Scientist: How does this 72-residue minibinder sit on its target, a GST N-terminal domain-containing protein?

Target sequence: MFVKALRVGLGHVIIAGDFLTRPRKKQRSAEQQAQVNAAAKELTLYQFHACPFCVKTRRTLHRLNVPVALKDAKNNEQDRQTLLEQGGKIKVPCLRIEENGQTTWMYDSKVIIEYLDKRFAGV

Starting binder: SNKEEKREFAIKIFDFMLDFSMEVEKKEEEEEEEDDDDDDDEEDEEELSIKMLIAMILHIILIIYVIKILNQ

Structure prediction before any mutation:
């Protein structure tokens, strides 16, 4: 009972702190950023807004300046069902990667962040 | 150090505290999944609650610090 209330409260202060402390976005040439933006269209992040793992993943996307579409798997029933049926489980964050006609559902925030860093930090 | 350096420090501190909050949430998930019918351990629930409260207080302190920086 009280643990649930503390969780909700912690989520709110984490969101507020994130808003105030967003890291600097990576700067690229206009041509390089256009290539990143095109690549980002292949990516979709299924997430909960207040989940710390999702917050960390979104902070990574912000820092790398990769505009990935966000889906609300907590409050949007269609997005939650898509995650369950196509990804295999309702667990967030989950990165959907649509590349070369292949779709990959990548779970675990650490794995997702490593992937994003490997793909986008060097460009 | 100037206002920008203080802000960069706060960003790093927030990321550290976010890692702490992730560890708290991961421990909560492990206890719920593995102890799915159990119970009950009031000591474990109390410890988790204390960790959550500590995390919340630390985040609030950082938020106040950042607001003071922005108002300089």
């Amino acid at each position: 009972m009280f643990v649930k209330a503390l969780r909700v409260g912690l989520g709110h202060v984490i969101i507020a702190g994130d808003f105030l402390t967003r890291p600097r976005k990576k700067q690229r040439s206009a041509e390089q950023q256009a290539q990143v933006n095109a690549a980002a269209k292949e990516l979709t992040l299924y997430q909960f807004h207040a989940c710390p793992f999702c917050v960390k993943t979104r902070r990574t996307l912000h820092r790398l300046n990769v505009p990935v579409a966000l889906k609300d798997a907590k409050n949007n029933e269609q997005d939650r069902q898509t995650l369950l049926e196509q990804g295999g489980k309702i667990k967030v964050p989950c990165l959907r990667i649509e590349e070369n006609g292949q779709t990959t559902w990548m779970y675990d925030s650490k794995v997702i962040i490593e992937y994003l860093d490997k793909r986008f930090a060097g460009v | 150090s100037n206002k920008e350096e203080k802000r960069e420090f706060a960003i790093k501190i927030f990321d550290f505290m976010l890692d702490f909050s992730m560890e708290v949430e991961k421990k909560e998930e492990e206890e719920e999944e593995e102890d799915d019918d159990d119970d009950d351990d009031e000591e474990d629930e109390e410890e988790l609650s204390i960790k959550m409260l500590i995390a919340m207080i630390l985040h609030i302190i950082l938020i106040i610090y950042v607001i003071k920086i922005l108002n300089q």

Colleague: The structures and outcomes here are all computed predictions, not measurements. On the binder's first helix, Phe14, Leu18 and Met22 cover a surface including target Ile14, Pro52 and Phe53, while Asp15 and Asp19 form salt bridges with target Arg59 and Lys56. Its second helix lies along the target's hydrophobic stretch from Val3 to Leu20.

Scientist: Does binding get worse or better with the binder mutations Ile11Thr and Glu25Met?

Colleague: Better, by prediction, so this candidate becomes the running best. Thr11 keeps isoleucine's contacts with target Thr21 and Pro23 and adds a hydrogen bond to Thr21's backbone. Position 25 stays against target Pro52, trading Phe53 for Arg7. Either mutation could be responsible.

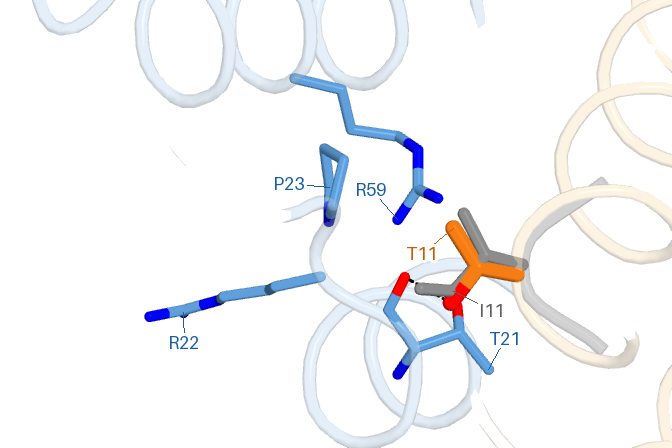
Ile11Thr, with the old side chain gray, the new one orange, and target Thr21, Arg22, Pro23 and Arg59 blue. In every panel, a dashed line is a polar contact in that particular model; the description keeps to bonds found in a majority of the models.

Scientist: Is Leu18Val with Glu33Trp a downgrade from the running best?

Colleague: Yes, a large predicted downgrade. The shorter valine hardly reaches target Ile14, Pro52 and Lys56, where leucine packs. Trp33 gains contacts including target Phe48 and Phe53, whereas glutamate only grazes target Ile90. Lost packing at 18 may outweigh that gain.

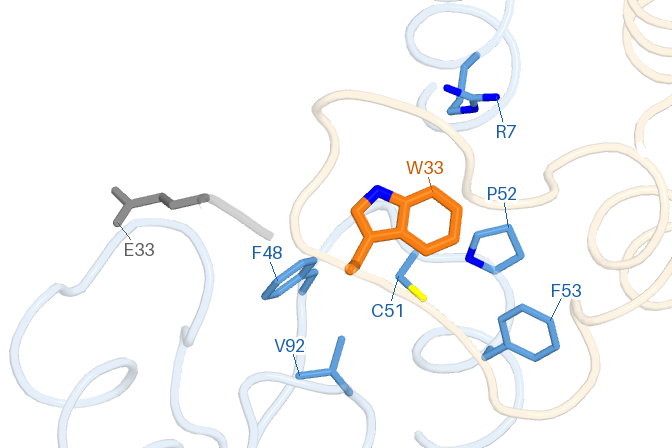
Glu33Trp near target Arg7, Phe48, Pro52 and Phe53, with the old binder overlaid on the new pose.

Scientist: Does Glu29Tyr improve, impair or maintain binding?

Colleague: It improves predicted binding and is carried forward. Glutamate rests against target Phe53 and Lys91, while tyrosine finds no lasting partner here. Binder Leu18 regains a contact with target Val55, but the contacts don't clearly explain the gain.

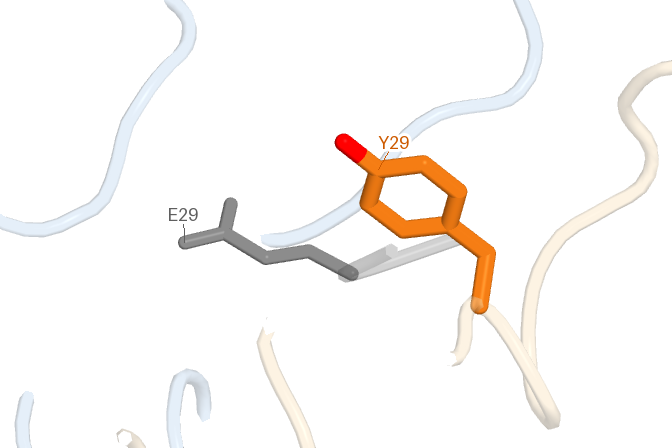
Glu29Tyr, with the old binder overlaid on the new pose and no target residue close enough to draw.

Scientist: Would Glu4Arg with Asp15Asn be preferred over the running best?

Colleague: No, the running best is expected to bind better. Position 4 exchanges a salt bridge with target Arg24 for a like charge beside it, and position 15's bridge to target Arg59 becomes a hydrogen bond. Both plausibly reduce attraction to this positive surface.

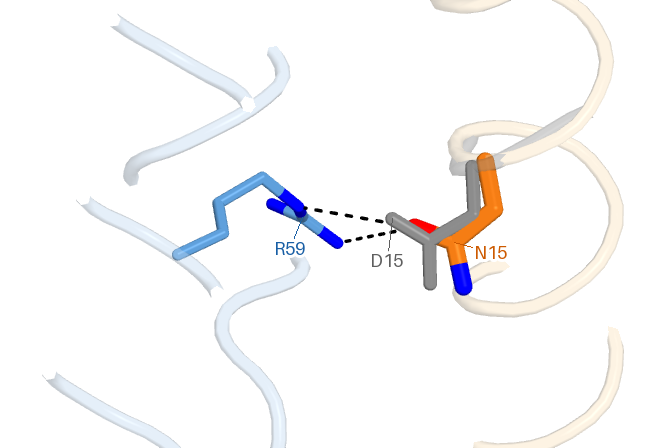
Asp15Asn beside target Arg59.

Scientist: Is binding worse or better with Ser21Val and Glu32Asp?

Colleague: Neither, by prediction, so they aren't kept. Valine settles against target Leu10 and Ile14, which serine only brushes, and reaches target Pro52. Binder Met25 loses that proline, perhaps offsetting the gain. Position 32 gives up a faint contact with target Ile90.

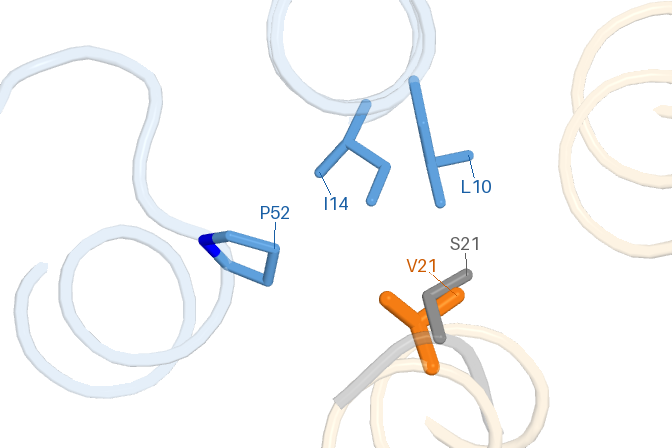
Ser21Val with target Leu10, Ile14 and Pro52.

Scientist: Should Ile63Phe with Val66Met count as a downgrade?

Colleague: Yes, a predicted downgrade. Met66 lies closer to target Leu20 and Thr21 than valine does, but position 63 loses target Gly17 while retaining Ala16 and Leu20. An aromatic ring may fit that spot less well than isoleucine.

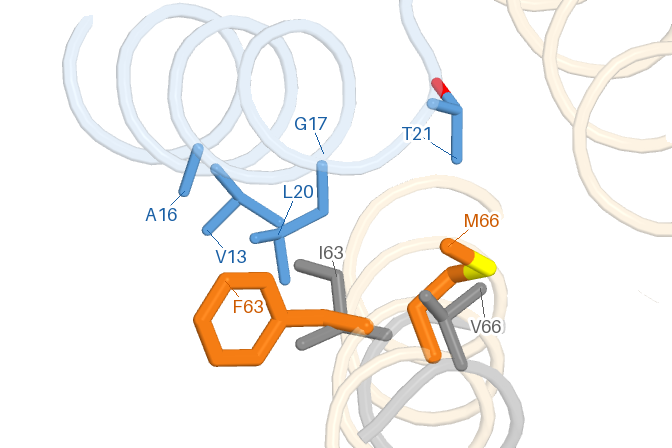
Ile63Phe and Val66Met with target Ala16, Gly17, Leu20 and Thr21.

Scientist: What is your estimate for Asp19Asn with Val66Arg?

Colleague: They greatly impair predicted binding. The salt bridge from 19 to target Lys56 becomes a hydrogen bond, and position 66 loses its light touch on target Leu20 and Thr21. The binder shifts, making new contacts through its glutamates, while its Met52 leaves target Leu6, Arg7 and Leu10. The bridge may help anchor the pose.

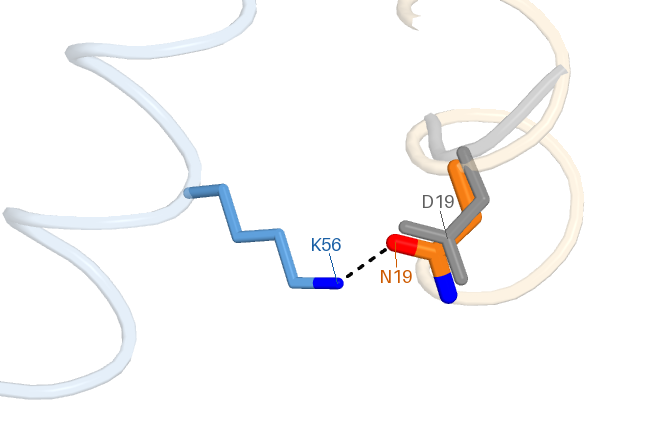
Asp19Asn beside target Lys56.

Scientist: Would combining Leu18Val and Ile63Phe engage the target better?

Colleague: No, predicted binding is far worse. The binder cannot be placed reliably, so its new contacts are unknown. Both original side chains pack against several target residues, and disturbing both helices together may be too much.

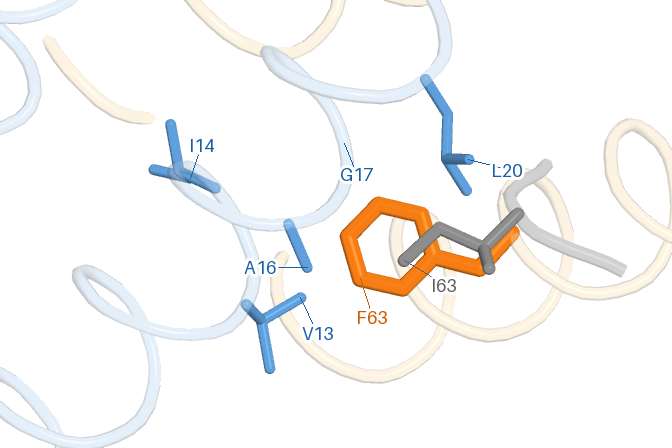
Ile63Phe with target Val13, Ile14, Ala16, Gly17 and Leu20.

Scientist: Does Leu70Lys make binding worse or better?

Colleague: Neither, in the prediction, and the running best stays. Leucine only skims target Leu20, and lysine has no steady partner, suggesting a peripheral position that tolerates charge.

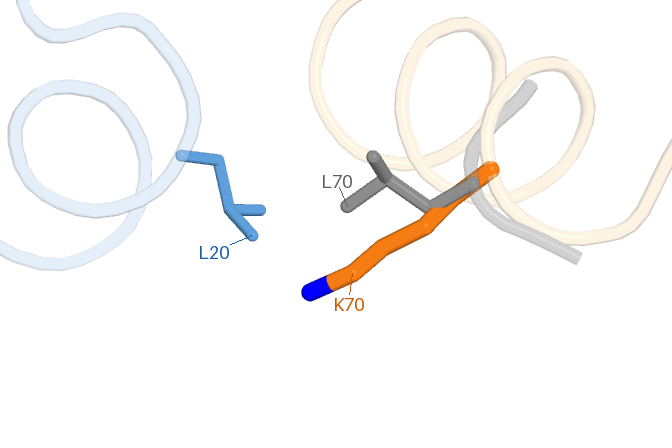
Leu70Lys near target Leu20.

Scientist: Is Leu53Pro with Val66Ala a step down?

Colleague: Yes, a large predicted drop. Position 53 still meets target Leu6 and 66 still grazes target Leu20 and Thr21, though binder Met52 loses target Leu10. Proline lacks the backbone hydrogen-bond donor a helix uses, so it may destabilize the second helix.

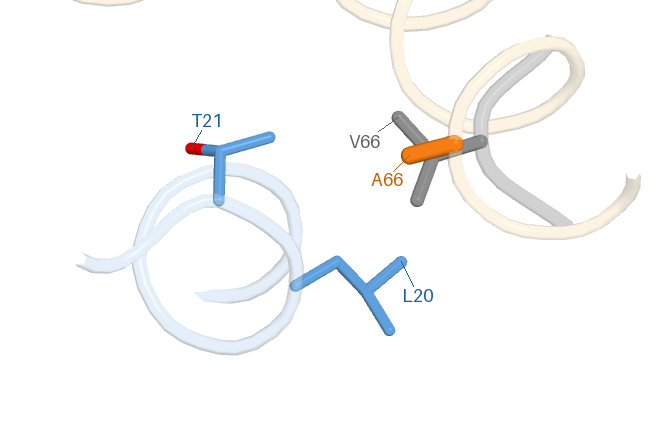
Val66Ala near target Leu20 and Thr21.

Scientist: Do Thr11Lys and Met22Arg improve, impair or maintain binding?

Colleague: They are expected to impair it severely. Lys11 loses threonine's hydrogen bond and brings positive charge near target Arg24. Arg22 keeps target Phe53 but drops Pro52 and Lys56. Repulsion and lost packing could both contribute.

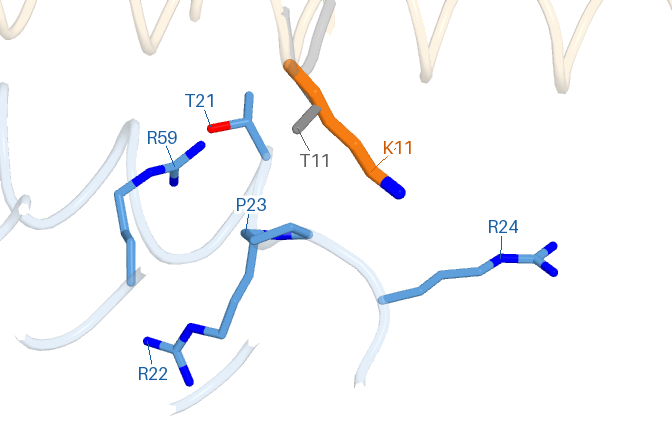
Thr11Lys with target Thr21, Arg22, Pro23 and Arg24.

Scientist: Would you prefer Glu32Lys with Ile63Arg to the running best?

Colleague: No, its modelled binding is far worse. Of isoleucine's target partners, Ala16, Gly17 and Leu20, Arg63 retains only Ala16, and charge probably suits that nonpolar patch poorly. Position 32 loses its slight contact with target Ile90, and its charge reversal may matter too.

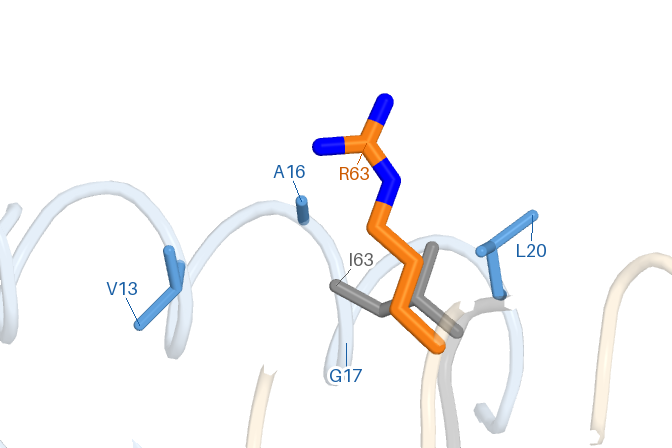
Ile63Arg with target Val13, Ala16, Gly17 and Leu20.

Scientist: Worse or better with Lys26Val and Glu31Met?

Colleague: Worse, by prediction. Val26 packs against target Phe53, which lysine scarcely reaches, and neither residue at 31 holds a target contact. The contacts leave this loss unexplained.

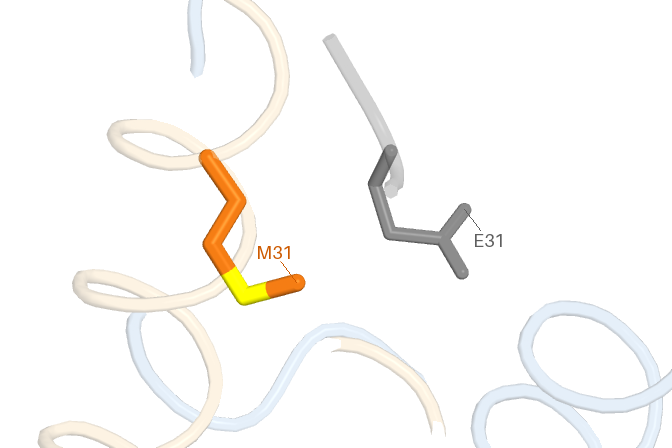
Glu31Met, with the old binder overlaid on the new pose and no target residue near enough to draw.

Scientist: Is the candidate with Leu18Ile and Glu31Lys a downgrade?

Colleague: Yes, predicted binding falls. Position 18 keeps target Val55 and Lys56 but loses Ile14 and Pro52, while 31 remains unengaged. Leucine's shape may matter, although replacing Glu31 could also carry a cost.

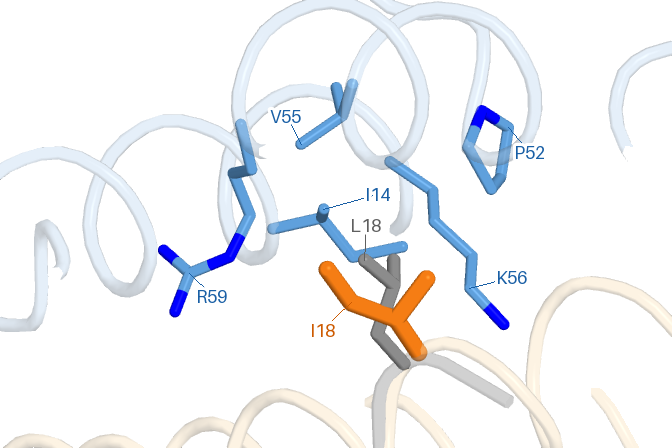
Leu18Ile with target Ile14, Pro52, Val55 and Lys56.

Scientist: What do you expect from Ser21Gln with Glu31Ala?

Colleague: They impair computed binding. Gln21 packs against target Leu10 and Pro52, more than serine manages, and 31 again has no partner, so contacts offer no explanation. All three candidates replacing Glu31 fare worse, hinting at an indirect role, though none isolates it.

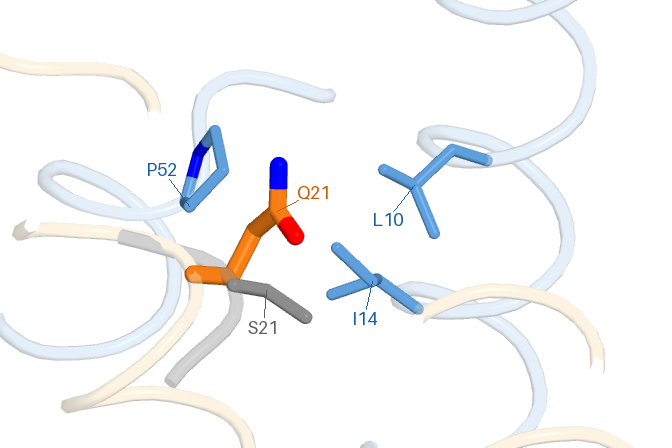
Ser21Gln with target Leu10, Ile14 and Pro52.

Scientist: Would Glu28Leu with Leu58Met be preferred?

Colleague: Yes, this candidate is predicted to bind better and becomes the running best. Glu28, initially bridged to target Arg7, only grazes it by now, whereas leucine packs against target Val3 and Arg7. Position 58 has no steady contact before or after. The new packing is a plausible cause, but the mutations aren't separated.

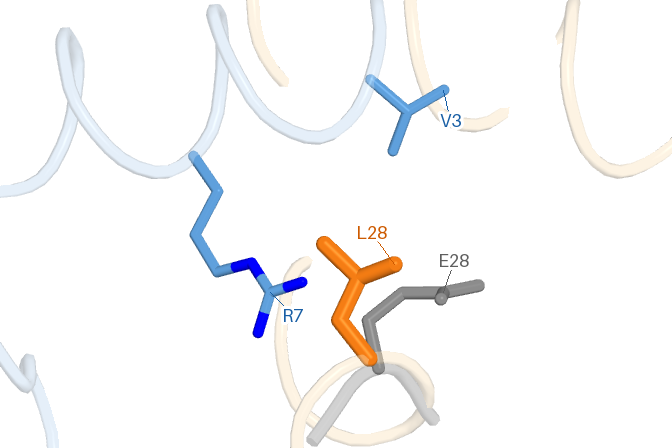
Glu28Leu with target Val3 and Arg7.

Scientist: Does binding get worse or better with Glu8Asp and Ser49Glu?

Colleague: Neither, by prediction, so they are left out. Position 8, without a steady partner beforehand, gains a salt bridge to target Arg24, and 49 moves from target Phe2 to Val3 and Leu6. Extra contacts need not add up to a gain.

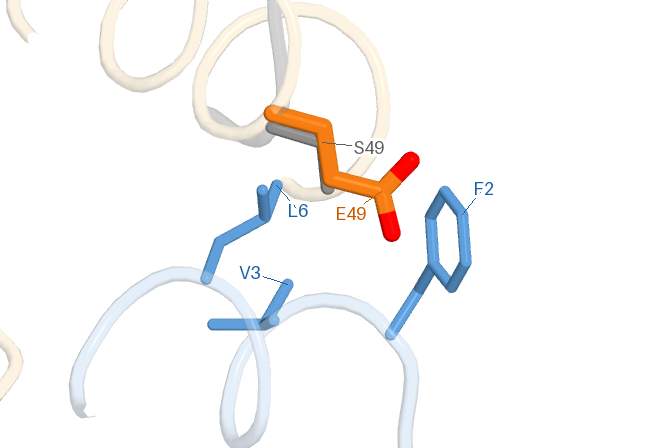
Ser49Glu with target Phe2, Val3 and Leu6.

Scientist: Which design is best overall?

Colleague: The one carrying Ile11Thr, Glu25Met, Glu28Leu, Glu29Tyr and Leu58Met. It is predicted to bind far better than the start, with a confidently modelled interface. In this complex, binder Tyr29 does pack against target Arg7, Cys51, Pro52 and Phe53, and binder Glu32 forms a salt bridge with target Arg7.

Final binder: SNKEEKREFATKIFDFMLDFSMEVMKKLYEEEEEDDDDDDDEEDEEELSIKMLIAMIMHIILIIYVIKILNQ

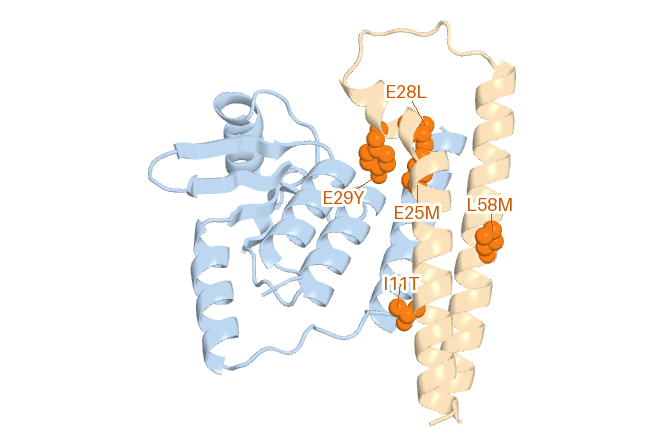
The final complex, with the target pale blue, the binder pale orange and side chains differing from the start as orange spheres.

Scientist: So what does this target want from a binder?

Colleague: The predictions favor a hydrophobic core edged with acids. On the first helix, that means Phe14, Leu18, Met22, Met25, Leu28 and Tyr29 covering the target's N-terminal helix and Pro52 region. On the second, Met52, Met56 and Ile63 follow the target's nonpolar stretch. Binder Glu4, Asp15 and Asp19 pair with target Arg24, Arg59 and Lys56, while the small, polar Thr11 bonds to the target's backbone.

The warnings come from paired mutations, so individual blame is uncertain. Still, the predictions favor keeping those acids and Glu31, and avoiding valine or isoleucine at 18, positive charge at 4, 11 or 22, aromatic or charged side chains at 63, and proline within the second helix.